User: The target is a hydantoinase A/oxoprolinase domain-containing protein from Entotheonella, possibly just one domain of it: MPKIGPPTVTGGLRLDDAVVRTGRCLFRVGGALESFDTPFYAREKLPLEQPINGPAIILQTDTTTVVPPACRCTAHTDGNLIITLES
The starting design is a nanobody: QVQLQESGGGTVQPGGSLKLSCSAAPERSVYIIAMGWFRQAPGQEREFVAGISRFEDETYYADSVKGRFTISRDNAMNAVYLQMNSVKAEDTAVYYCAAAVNLRRIRAPESYDYWGQGTQVTVSS

Co-folded model of the target and the binder:
């Protein structure tokens, strides 16, 4: 396969520009459900190659990605979202 | 990461007014969901004063300041303010600004991830 050229996925400059809305979401923390004030982000506006902290909801056309508390999410230039546990 | 810097502290007479400011300098990958003010007087525990969340711009106040203090923010939540009116001797304390990226309970100090170094408010005759 030919090598892919420059990144085809656009991103935003700052995370606060990606916010569509905020909501209250329940997440399990230490065996209990806890309510978190939770940002909802547009996938295409996320800063690229920068980990963002959960909790967060990432919105795409037909897909919703949930980032739990104590996790981070990185939107890569190849279009992938990678979720990792906080150190 | 978020750097917080308080300003506006000083000496004010009882019944007077003072406005505290807190500037936040988050890195581009950080979104602050809430900010709050806490205070600590000598020999006392740190106590919640006021908080504001991006969720519906809900504001919260300690009973001891309700009706006298007002919390507000800029649109980007890169600054939060505390308007202190009708101040009393018991308002004398170091005031701390705090920011949360992960908010469960706005009144609880453990909900806040970043803290300023504090600004002194002294209410004296």
How does it sit?

Advisor: All three CDRs touch the target. Numbering sequentially along each chain, CDR1's R28 hydrogen-bonds to the backbone of target L13 and L15, while binder Y31 and I33 lie against the adjacent surface. In CDR2, E58 and Y60 engage target R24, and S53 hydrogen-bonds to target D37. CDR3 runs beside the target strand carrying E34, F36 and D37. Every structure and outcome here is computed, so it is plausible but untested by experiment.

User: What does N102G do in the first round?

Advisor: Predicted affinity rises. The CDR3 asparagine rests against target F36 and P55, whereas glycine only grazes them, and binder I33 gains contact with target T38 and P39. Removing the side chain may let the loops settle closer. This design becomes the incumbent, the best so far and the base for further mutations.

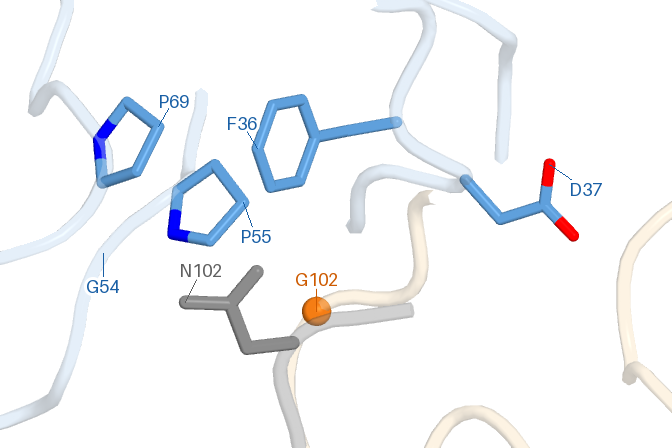
N102G near target F36, D37 and P55, with the old side chain gray, the new one orange and target residues blue. The close-ups each come from a single predicted structure, whose polar contacts are dashed; the discussion ignores those that don't recur across predictions.

User: How about Y60E?

Advisor: It is predicted to diminish binding sharply. The CDR2 tyrosine hydrogen-bonds to target R24, and with glutamate no reliable pose emerges. An acid looks like a natural partner for arginine, but it may lack the tyrosine's reach.

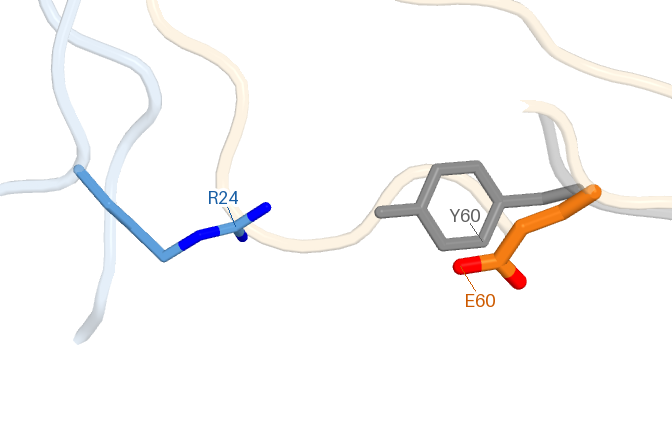
Y60E beside target R24.

User: And I33F?

Advisor: Predicted affinity falls steeply. In CDR1, isoleucine fits against target T22, D37, T38 and P39. The phenylalanine variant cannot be placed with confidence, which suggests the ring is too bulky for this spot.

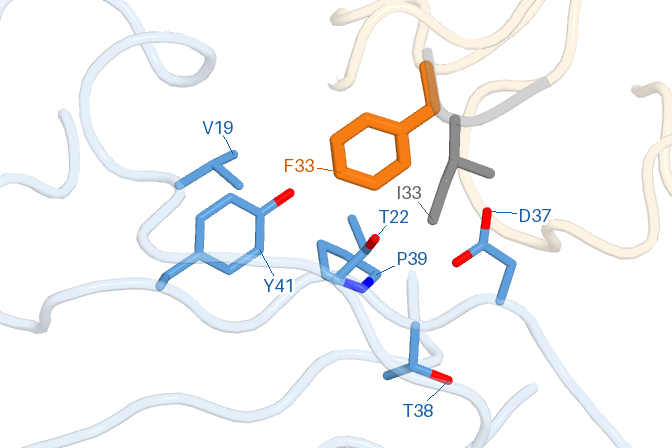
I33F with target T22, D37, T38 and P39.

User: What happens with R104H?

Advisor: Predicted affinity is essentially unchanged, so the incumbent stays. The CDR3 arginine lies against target E34 and F36, and histidine keeps only F36. Binder I33 also loses target T38. Arginine's contact with the acidic E34 appears dispensable.

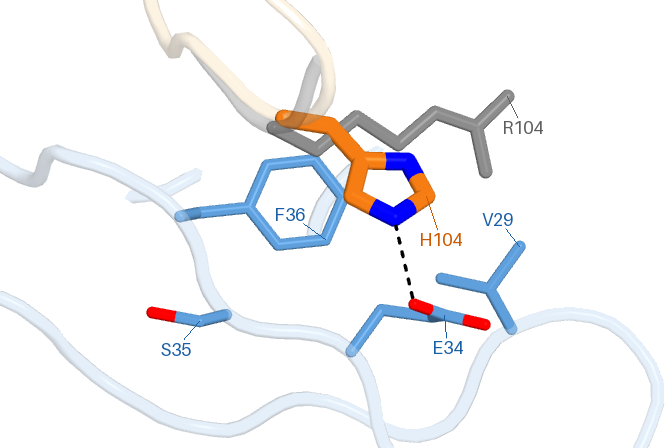
R104H near target E34, S35 and F36.

User: What about Y31V?

Advisor: This is predicted to diminish binding greatly. The CDR1 tyrosine spans target L15, D16, V19 and P39, and valine trades P39 for Y41. Binder I33 loses target T22 and T38, and binder S53 loses its hydrogen bond to D37. Binder R54 gains a salt bridge to target D16 and binder F55 reaches V19, evidently without compensating. The large ring may keep neighboring residues aligned.

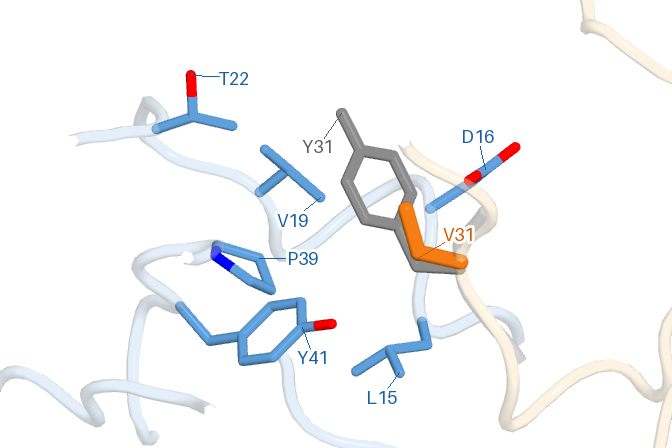
Y31V among target L15, D16, V19, P39 and Y41.

User: How does Y31R+V101N+Y114H fare?

Advisor: Predicted affinity drops a long way, and no dependable pose remains. Beforehand, Y31 covers the patch around target L15, while CDR3's V101 and Y114 only brush the area around target N53. Losing the ring at 31 is a plausible cause, but this round cannot separate the mutations.

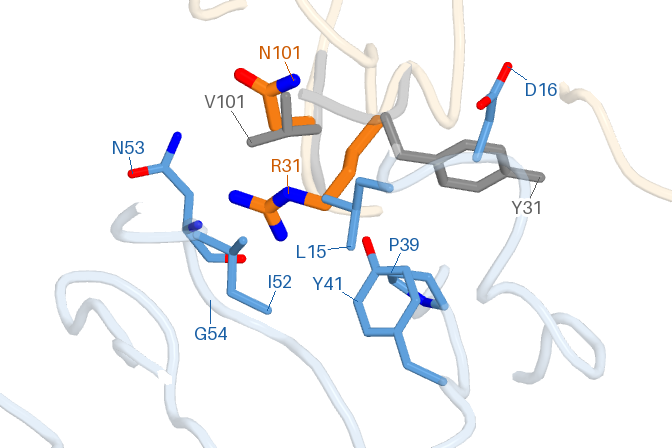
Y31R and V101N laid onto the earlier design's pose, near target L15, D16, P39 and N53.

User: What does L103V do?

Advisor: Predicted affinity holds about level, and leucine stays. Both residues lie against target D37 and hydrogen-bond to it backbone to backbone. That bond needs no particular side-chain atom, which may explain why a smaller hydrophobic residue serves in this part of CDR3.

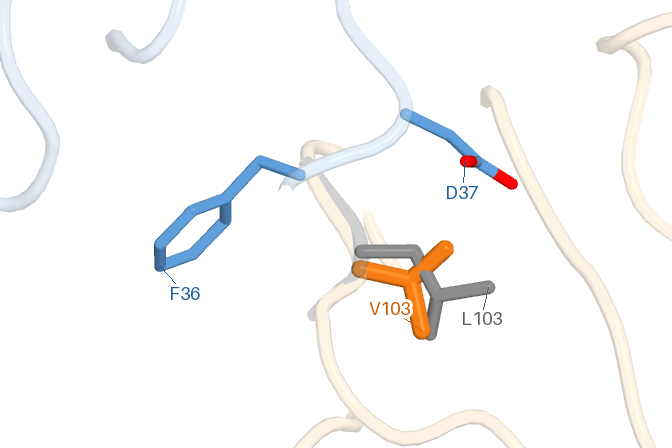
L103V beside target F36 and D37.

User: And V30P?

Advisor: A large fall in predicted affinity follows, with no trustworthy pose. Valine only skims target L15, so lost contact explains little. Proline restricts the backbone and lacks an amide hydrogen, so it may distort CDR1.

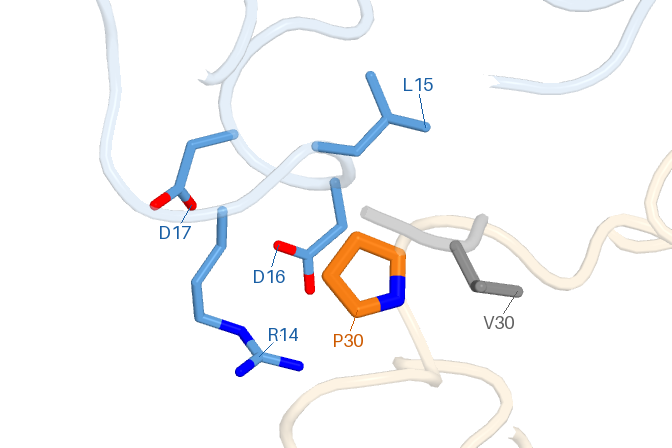
V30P laid onto the earlier design's pose, near target R14, L15 and D16.

User: What comes of I33A?

Advisor: It is predicted to diminish binding heavily. Alanine keeps no stable contact with isoleucine's target partners, T22 and D37 through P39. Binder Y60 also loses its hydrogen bond to target R24, although binder R54 picks up a salt bridge to D16. Together with I33F, this suggests a space that needs filling without crowding.

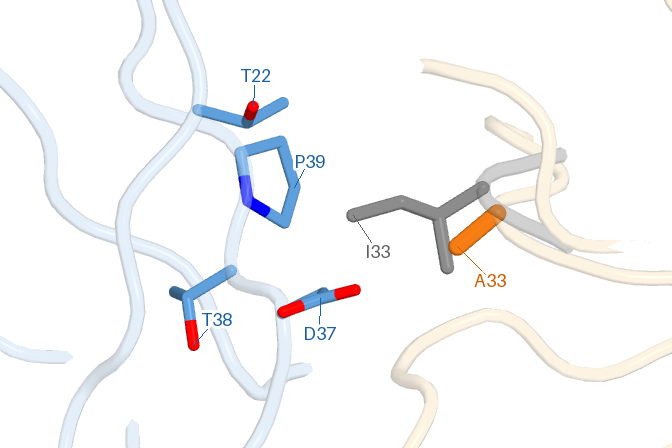
I33A with target T22, D37, T38 and P39.

User: What about R28Q+I33V+Y60M?

Advisor: Predicted affinity plunges, and the pose becomes uncertain. The mutations alter R28's hold on the loop around target L13, I33's fit against target T22 and D37, and Y60's hydrogen bond to target R24. Methionine has no hydroxyl for that bond, but any of these changes could be responsible.

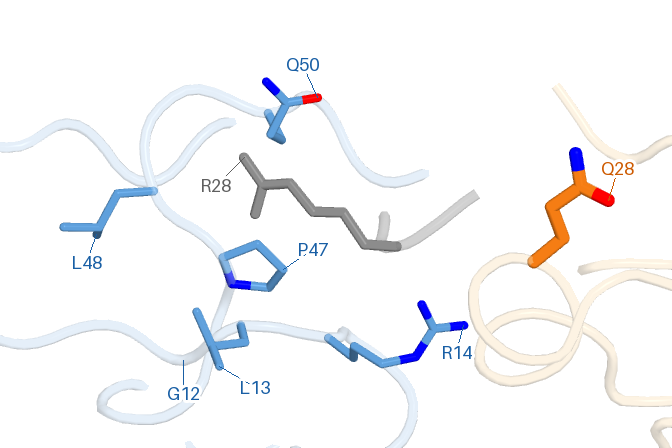
R28Q laid onto the earlier design's pose, near target L13, R14 and Q50.

User: How does S29N do?

Advisor: It is predicted to boost binding. In the incumbent, this CDR1 serine only grazes target L15 and Q50 through I52. Asparagine settles against Q50 and hydrogen-bonds to the backbone of P51, probably because its amide reaches farther than serine's hydroxyl. It joins N102G in the new incumbent.

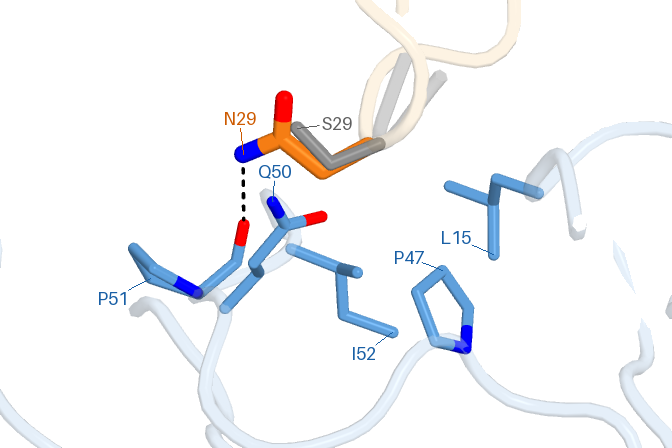
S29N beside target Q50, P51 and I52.

User: And P26K+R104N+P109E?

Advisor: Predicted affinity rises, and all three are carried forward. In CDR1, P26 only brushes target R14, whereas lysine forms a salt bridge with target D16. In CDR3, N104 keeps target F36 but gives up E34, and position 109 makes no lasting contact before or after. Binder F55 gains target T22 and binder V101 gains N53, while binder I33 loses T38 and P39. The salt bridge is an appealing explanation, but no variant isolates it.

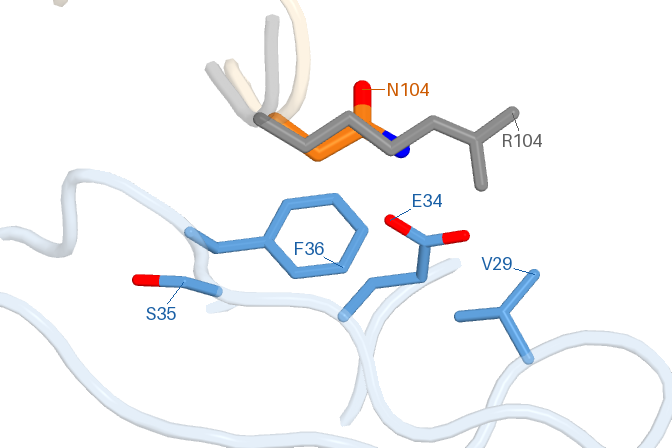
R104N near target E34, S35 and F36.

User: What does E58Q do?

Advisor: Predicted affinity falls sharply. The CDR2 glutamate forms a salt bridge with target R24, while glutamine finds no steady partner. The pose shifts, and binder Y60 loses its bond to R24, as does binder V101 its contact with target N53. The side chains are similar in size, so the charge is probably what anchors this loop.

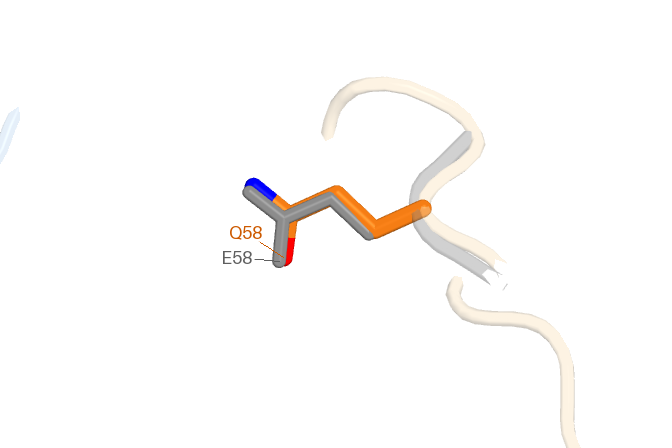
E58Q with the old binder laid onto the new pose, and no target residue close enough to be drawn.

User: How about N29F?

Advisor: This mutation is predicted to diminish binding severely, leaving no credible pose. Phenylalanine cannot make asparagine's side-chain hydrogen bond to the backbone of target P51. Since serine is tolerated without that bond, the ring's bulk near target Q50 probably matters too.

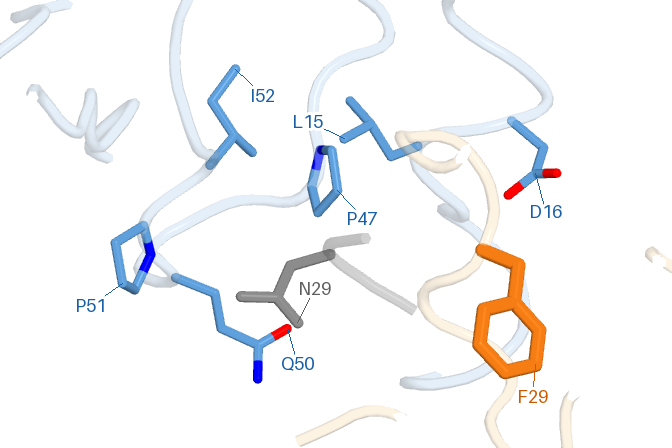
N29F laid onto the earlier design's pose, near target Q50, P51 and I52.

User: What happens with Y31H?

Advisor: Predicted affinity falls a great deal, and the binder has no well-defined placement. Histidine is aromatic, but smaller and more polar than tyrosine. As with valine, it may be unable to cover the largely hydrophobic patch of target L15, V19 and P39.

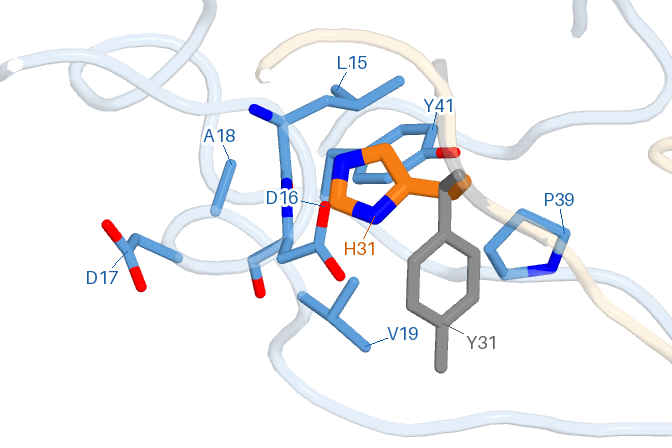
Y31H laid onto the earlier design's pose, near target L15, D16, V19 and P39.

User: And L103E?

Advisor: The result is a steep fall in predicted affinity. Leucine's backbone hydrogen bond to target D37 disappears, glutamate merely skims target F36, and binder I33 loses target T22. Valine is tolerated here, so repulsion between the new acid and D37 is a likely cause.

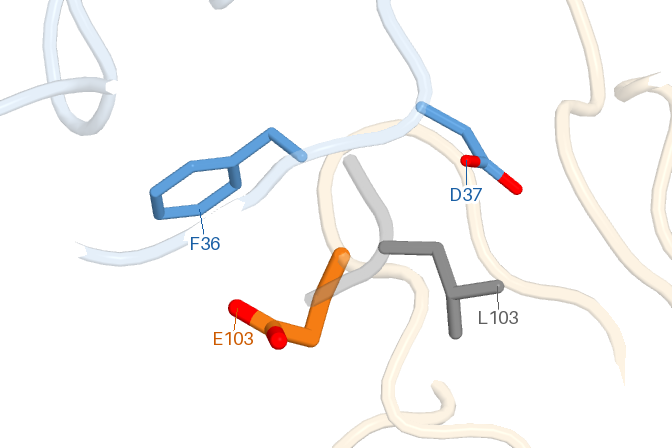
L103E beside target F36 and D37.

User: What about R28Y?

Advisor: It is predicted to diminish binding, though less drastically than L103E. Tyrosine keeps the backbone bond to target L15, still lies against R14 and Q50, and adds P47. However, arginine's hydrogen bonds to target Q50 and the L13 backbone are gone, and the extra packing apparently cannot replace them.

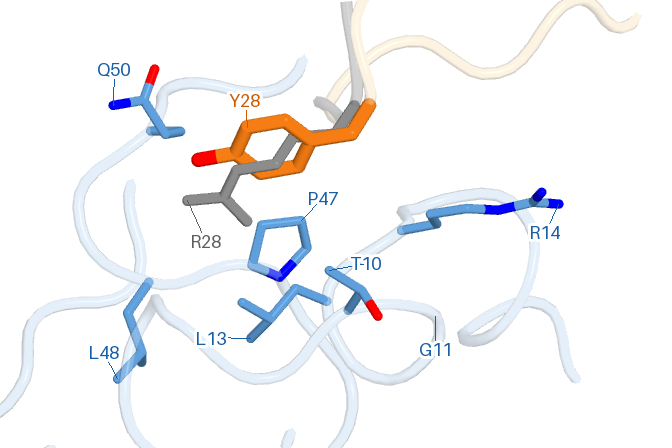
R28Y among target L13, R14, P47 and Q50.

User: How does N104F fare?

Advisor: Predicted affinity drops markedly. Asparagine touches target F36, and phenylalanine adds E34, but binder R28 loses its packing against target Q50 and binder F55 loses T22. A bulky nonpolar ring may nudge the whole nanobody, though the local contacts do not explain so large a loss.

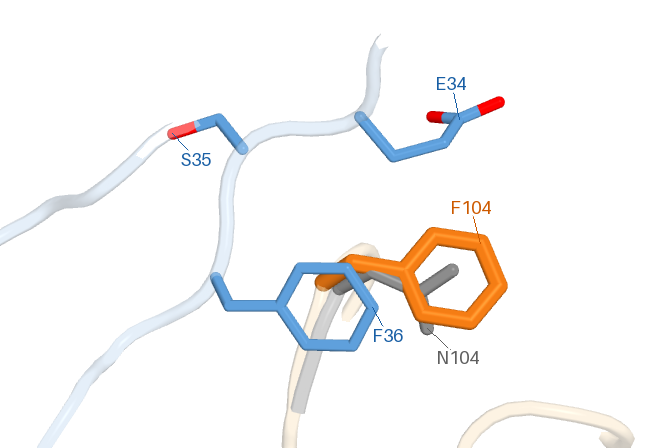
N104F near target E34, S35 and F36.

User: Which design is best overall?

Advisor: The incumbent carrying P26K+S29N+N102G+R104N+P109E. Its predicted affinity is far above the starting design's, and its interface is modelled with confidence.

Its sequence is: QVQLQESGGGTVQPGGSLKLSCSAAKERNVYIIAMGWFRQAPGQEREFVAGISRFEDETYYADSVKGRFTISRDNAMNAVYLQMNSVKAEDTAVYYCAAAVGLNRIRAEESYDYWGQGTQVTVSS

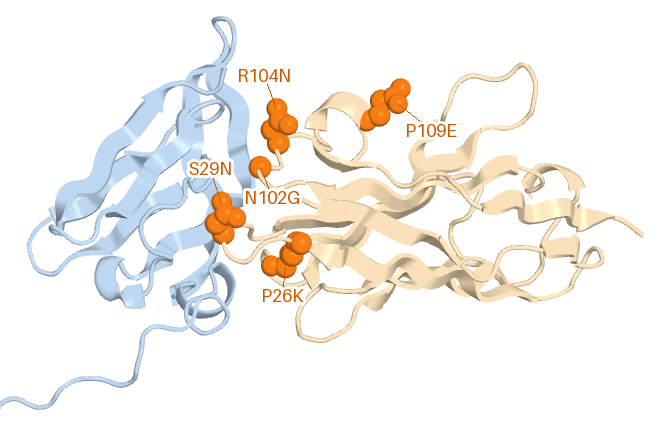
The whole final complex, with the target pale blue, the binder pale orange and the side chains that differ from the start as orange spheres.

User: So what does this target want from a binder?

Advisor: In CDR1, the predictions favor arginine at 28 for hydrogen bonds to target L13 and Q50, and asparagine at 29 to reach the backbone of target P51. They favor tyrosine at 31 over target L15, V19 and P39, and a medium hydrophobic side chain, isoleucine, at 33. Lysine at 26 pairs with target D16, although its separate contribution is unknown.

In CDR2, they favor a negative charge at 58 and tyrosine at 60, both engaging target R24. Binder S53 and F55 contact target D37 but are never varied. In CDR3, they favor glycine at 102, leucine or valine at 103 with its backbone bonded to target D37, and a polar residue at 104 against target F36.

They disfavor phenylalanine at 29, 33 or 104, tyrosine at 28, proline at 30, shrinking 31 or 33, neutralizing 58, and glutamate at 60 or 103.